# Editing a minibinder against a dodecin domain-containing protein

The surface this binder covers consists of an exposed β-strand edge, the sheet beside it and one side of a neighbouring helix. It belongs to a dodecin domain-containing protein from Sphingomonas sp. BK235, and the sequence shown may be just one domain of that protein.

Target sequence: MPRFAITYSGAGMANVSVERHDSRAEARRAAVSTATSMLLAEGDRFQQGAVDCEVRHEVTGRAERFRVTLSVQKVA

Starting minibinder, 74 residues: SIEEIIRIAARLLKNVKGEPVVYIDPGGRRYIAFEVEGEVSEAEVSRLLDALPPNIAVQVADKEGRLLVKLRLQ

In the starting design, the binder's third strand lies along the target's edge, with binder V58 and V60 making backbone hydrogen bonds to target V18 and V16. The binder's second helix meets target R3, V18 and R20. A binder loop reaches the helix at target L40 and A41, while binder R72 links target E19 and T34.

Every structure here, and every gain, loss or tie, is a computational estimate rather than a measurement. Each mutant makes one edit to the binder and is compared with its parent, the best design so far.

## L49→H

The predicted verdict on L49→H is an improved binder. In the binder's second helix, leucine rests against target V18 and makes a backbone hydrogen bond to target R20. Histidine gives up that bond but lies against target R3, V18 and R20, and its flat, polar ring may suit this arginine-rich patch better. Elsewhere, the backbones of binder G27 and D62 gain hydrogen bonds to target S37 and A14, respectively. The edit is carried forward.

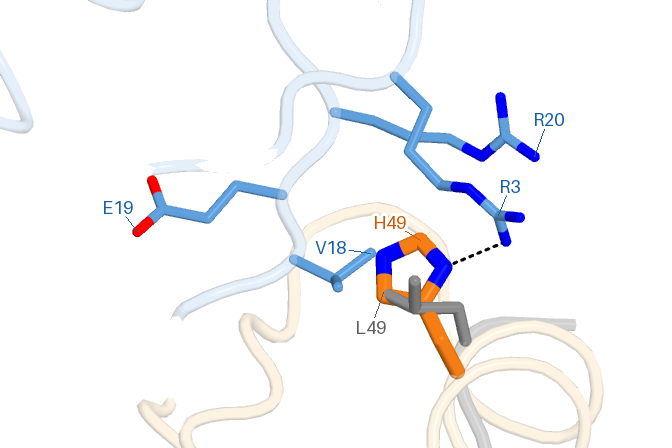
L49→H beside target R3, V18, E19 and R20, with the old side chain in gray, the new one in orange and target residues in blue. Only one of the repeated predictions is pictured each time, with dashes for its possible hydrogen bonds; the description keeps to bonds found in a majority of the models.

## R72→K

The modelled interaction suffers with R72→K. Arginine, on the fourth strand, forms a salt bridge with target E19 and a hydrogen bond to target T34. Lysine keeps only the latter, and binder G27 loses its bond to target S37. Since the charge is unchanged, arginine's longer reach and forked tip are probably what matter. Arginine stays.

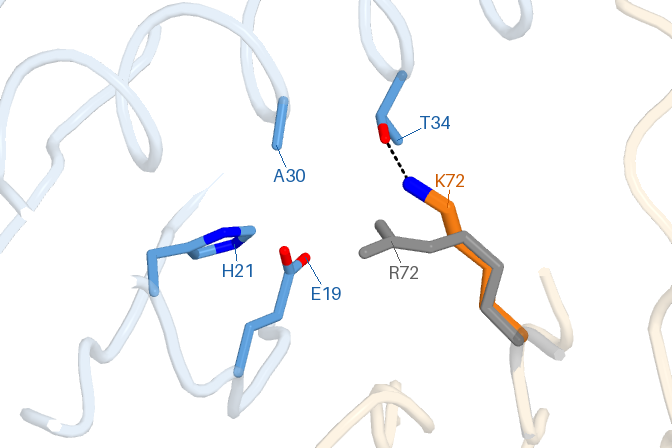
R72→K with target E19, H21, A30 and T34.

## Q59→D

If the binder carries Q59→D, it is expected to bind less strongly. Glutamine sits on the pairing strand against target S17. Aspartate is shorter and negatively charged, but the mutant cannot be placed reliably on the target, so there are no new contacts to explain the loss. The edit is dropped.

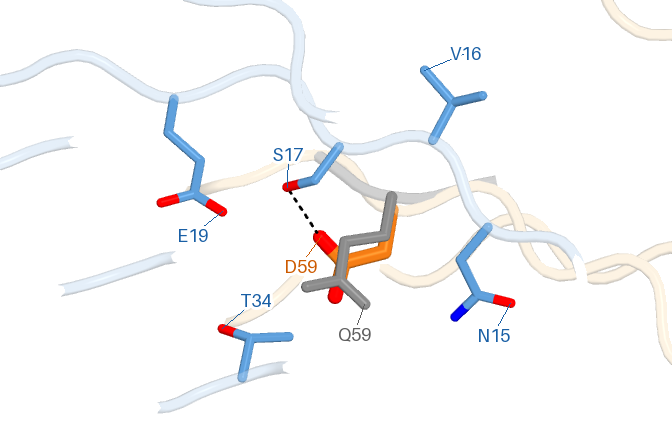
Q59→D among target N15, V16, S17, E19 and T34.

## V58→S

Under V58→S, binding is predicted to be disfavoured. Valine pairs its backbone with target V18, whereas the serine mutant has no dependable modelled position. Branched valine favours an extended strand more than serine does, which may account for the difference. Valine is retained.

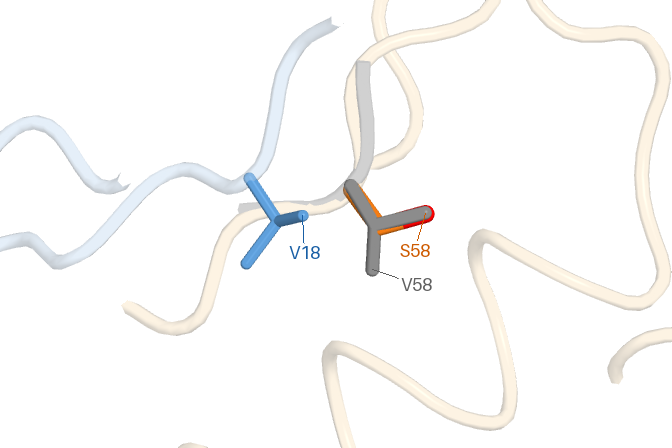
V58→S opposite target V18.

## V45→Q

For V45→Q, the computed verdict is a better binder. Valine, in the second helix, touches target V18. Glutamine preserves that contact and extends its amide to hydrogen-bond with the backbone of target V16, plausibly tying the helix to the target's edge. Binder A61 also comes to rest against target N15. Q45 joins H49 in the best design so far.

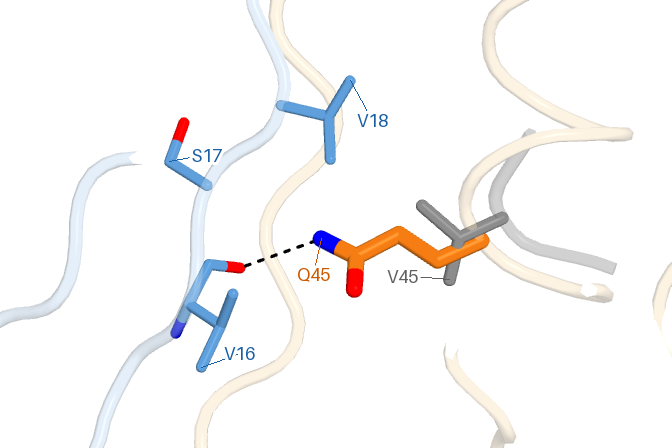
V45→Q near target V16, S17 and V18.

## A61→S

The predicted interaction is essentially unaffected by A61→S. On the third strand, alanine's simple contact with target N15 becomes a hydrogen bond, and binder R72 picks up a hydrogen bond to target T34. Polar groups must give up water to bond with each other, which may explain why these additions bring no clear gain. Alanine stays.

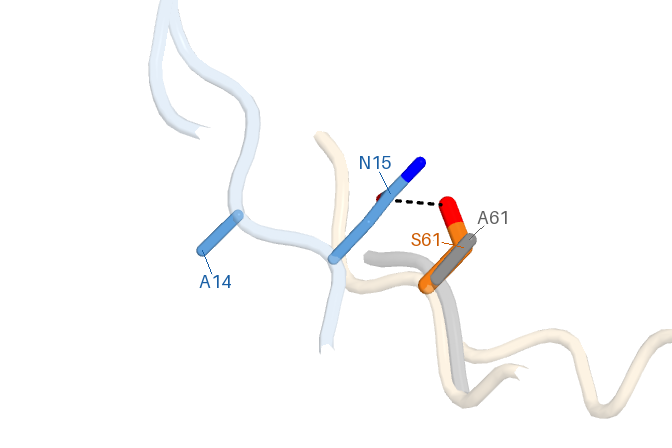
A61→S beside target A14 and N15.

## S46→Y

With the edit S46→Y, the design is expected to bind much more strongly. Serine, in the second helix, hydrogen-bonds to target R3. Tyrosine instead lies against both target R3 and V18. An aromatic ring can cover an arginine's flat, charged end as well as a valine's hydrocarbon, and this broader contact is a likely source of the gain. The edit is carried forward with Q45 and H49.

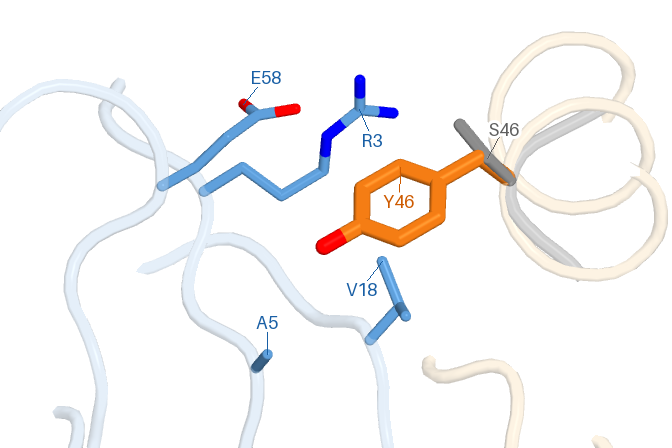
S46→Y with target R3, A5, V18 and E58.

## V60→F

Under V60→F, the modelled interaction is strongly disfavoured. The strand's backbone bond to target V16 survives, but binder Q45 loses its contacts with target V16 and V18, and binder G27 its bond to target S37. The large ring may crowd its surroundings and displace the binder's second helix. Valine stays.

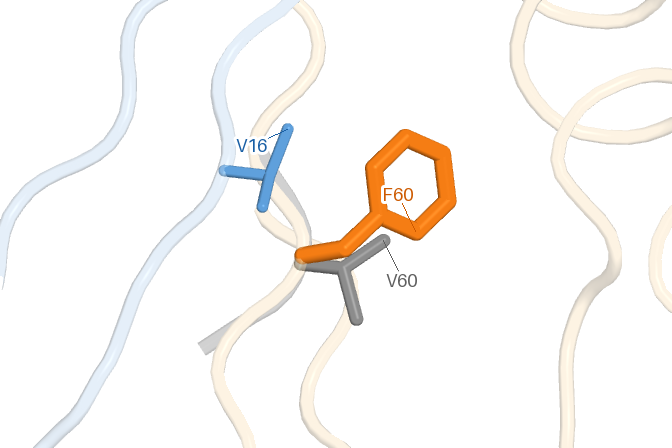
V60→F opposite target V16.

## V60→Y

The predicted verdict on V60→Y is a badly impaired binder. Where valine pairs with target V16, the tyrosine mutant yields no trustworthy arrangement of the complex. Taken with phenylalanine, this suggests too little room for an aromatic ring, with or without a hydroxyl. The edit is discarded.

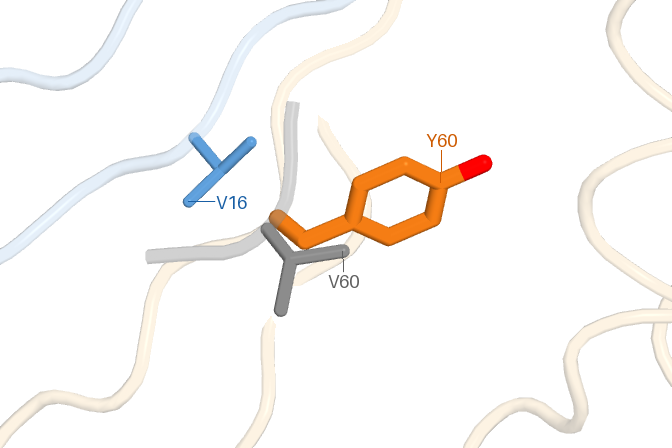
V60→Y beside target V16.

## A61→N

The computed interaction is about the same with A61→N. Alanine sits against target N15, while the larger asparagine only grazes target M13, A14 and N15. Its amide appears to find neither a useful partner nor an obstacle. Alanine is kept.

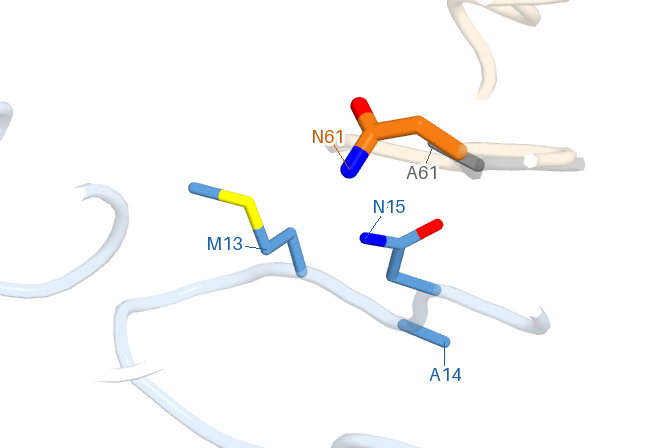
A61→N alongside target M13, A14 and N15.

## V58→Y

If edited by V58→Y, the binder is predicted to hold the target far less strongly. The backbone bond to target V18 remains, binder D50 gains a salt bridge with target R20, and binder Q59 no longer lies snugly against target N15. These shifts do not explain so large a loss, though tyrosine may simply be too bulky for this strand position. Valine remains.

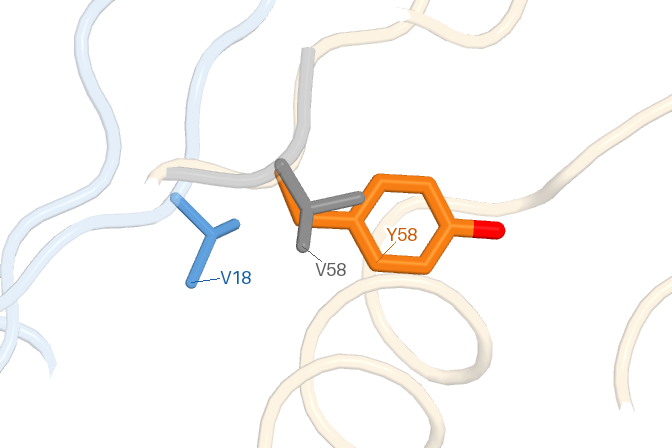
V58→Y next to target V18.

## P26→V

Under P26→V, predicted binding is largely unaffected. The loop proline leans on L40 and A41 of the target helix, whereas valine meets target S37 and L40. Binder D25 and G27 both lose their hydrogen bonds to target S37, and valine's own contact there may compensate. With no clear gain, proline stays.

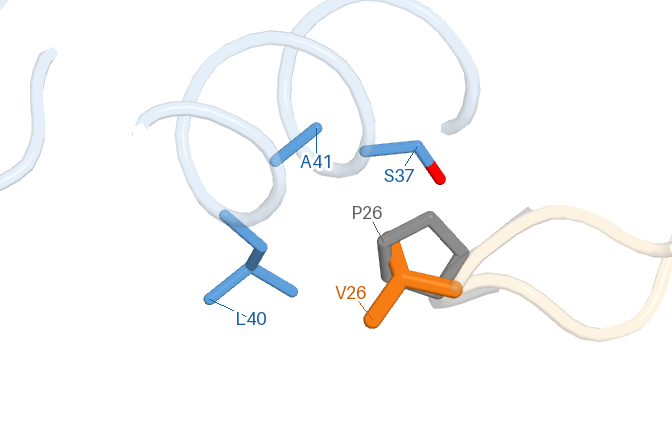
P26→V near target S37, L40 and A41.

## V58→S, with Q45 and Y46 present

In this background, the computed verdict on V58→S is again an impaired binder. This time the complex can be placed: serine keeps valine's backbone bond to target V18, but binder D25 loses its bond to target S37. As serine and tyrosine both preserve the pairing yet fare worse, the position seems to need a compact hydrophobic side chain as well. The edit is dropped.

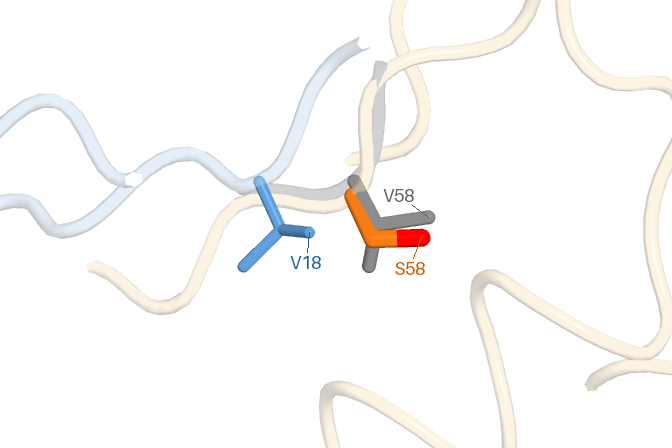
V58→S shown with target V18.

## K63→T

The modelled interaction is little changed by K63→T. Lysine, far along the third strand, lies against target M13, while threonine only brushes target G12 and M13. Binder E64 gains a backbone bond with target G12, so longer strand pairing may offset the reduced side-chain contact. Lysine is retained.

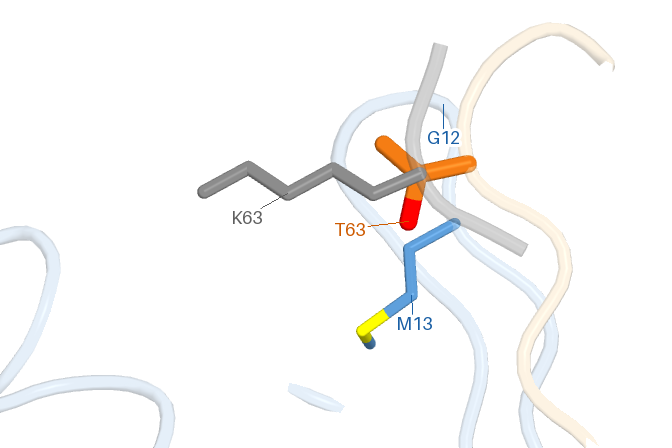
K63→T beside target G12 and M13.

## Y46→K

Given Y46→K, the design is expected to bind less strongly. Tyrosine covers target R3 and V18. Lysine forms a salt bridge with target E58 and still touches target R3, but it leaves target V18 and brings a positive charge close to that arginine. Repulsion and lost coverage probably outweigh the new ion pair. Tyrosine stays.

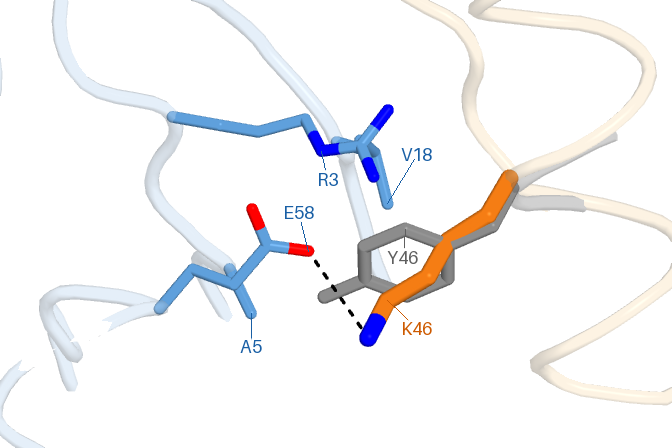
Y46→K among target R3, A5, V18 and E58.

## Q59→E

Under Q59→E, the interaction is predicted to be much the same. Glutamate reproduces glutamine's hydrogen bond to target N15 and its fit against target N15 and S17. Binder R29 gains contact with target T34, and binder E64 a backbone bond with target G12. Negative charge is tolerated here, which suggests that aspartate's earlier difficulty lies in its shorter reach or poorer fit to a strand. Glutamine is kept.

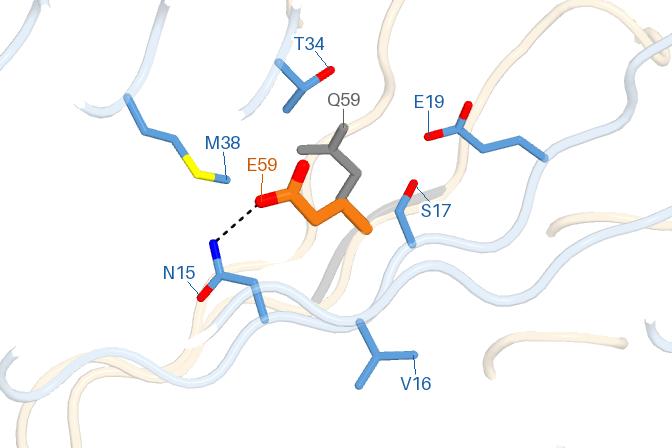
Q59→E with target N15, V16, S17, E19, T34 and M38.

## A57→L

For A57→L, the predicted verdict is a much poorer binder. Both side chains touch target E19 from the third strand. With leucine, however, binder D25 and G27 lose their bonds to target S37, and binder P26 parts from target L40. Binder E42 gains a salt bridge with target R56, which does not make up the loss. The extra bulk may tilt the binder away from the target helix. Alanine stays.

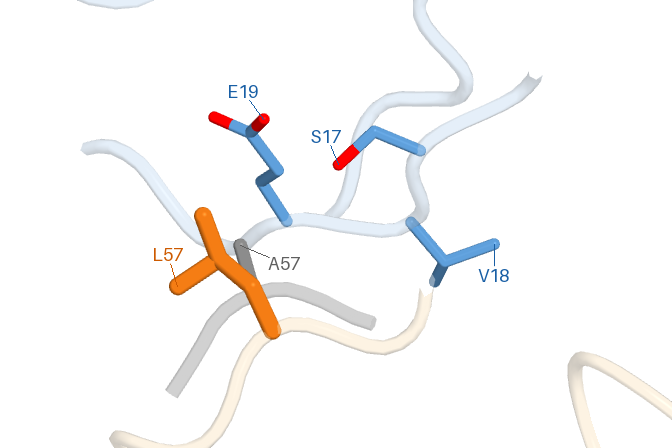
A57→L beside target S17, V18 and E19.

## R72→Q

The computed interaction suffers with R72→Q. Neutral glutamine loses the salt bridge with target E19 and scarcely reaches target T34. Binder R29 gains contacts with target T34 and S37, but binder D25 and G27 release target S37, and binder Q59 sits less closely against target N15. Lysine and glutamine both forfeit the salt bridge, pointing to it as a likely reason to favour arginine. The edit is dropped.

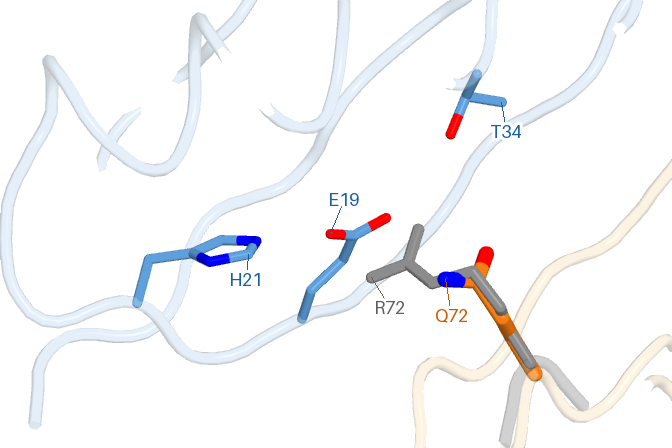
R72→Q near target E19, H21 and T34.

## D25→Q

If the binder takes D25→Q, its predicted binding weakens. Aspartate, on the first strand just before the loop, hydrogen-bonds to target S37, which glutamine hardly meets. Binder P26 loses its contact with target L40, and binder G27 and Q59 their hydrogen bonds to target S37 and N15, respectively. The short carboxylate may help seat the loop against the helix. Aspartate is retained.

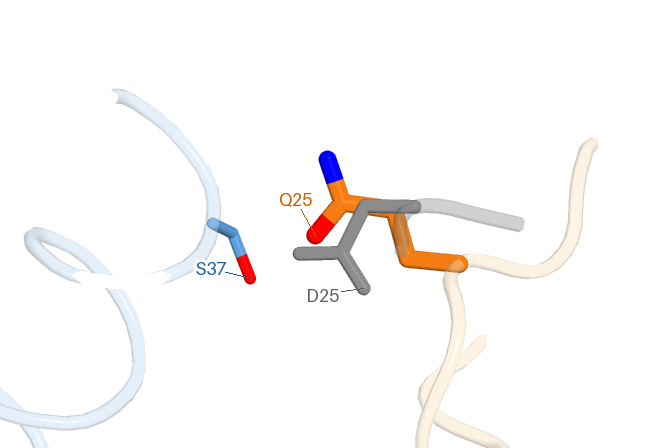
D25→Q beside target S37.

## The final design

The best design overall carries V45→Q, S46→Y and L49→H, all in the second helix, and is predicted to bind far better than the starting design, with a confidently modelled interface.

Final sequence: SIEEIIRIAARLLKNVKGEPVVYIDPGGRRYIAFEVEGEVSEAEQYRLHDALPPNIAVQVADKEGRLLVKLRLQ

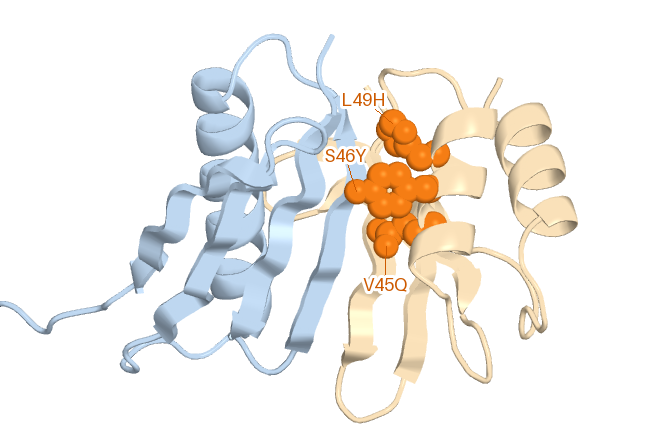
The whole final complex, with the target in pale blue, the binder in pale orange and the side chains that differ from the start as orange spheres.

## What this target wants from a binder

The predictions favour a strand that extends the target's sheet, pairing binder positions 58, 60 and 62 with target V18, V16 and A14. Compact side chains do best at the start of this strand: alanine at 57 and valine at 58 and 60. Leucine at 57 and aromatic rings at 58 or 60 carry the largest predicted penalties, and serine at 58 is also best avoided. Binder position 59 accepts glutamine or glutamate but not aspartate, while 61 and 63 tolerate the polar replacements tried.

Over target R3, V18 and R20, the predictions favour rings, with tyrosine at binder position 46 and histidine at 49. Tyrosine outperforms both the small serine and the positive lysine. Glutamine at binder position 45 adds a polar tip that reaches the target's backbone.

Toward the target helix, the favoured binder keeps D25 and the G27 backbone bonded to target S37, with proline or valine at 26 against target L40. It also keeps arginine at 72, where neither lysine nor glutamine preserves the modelled salt bridge with target E19.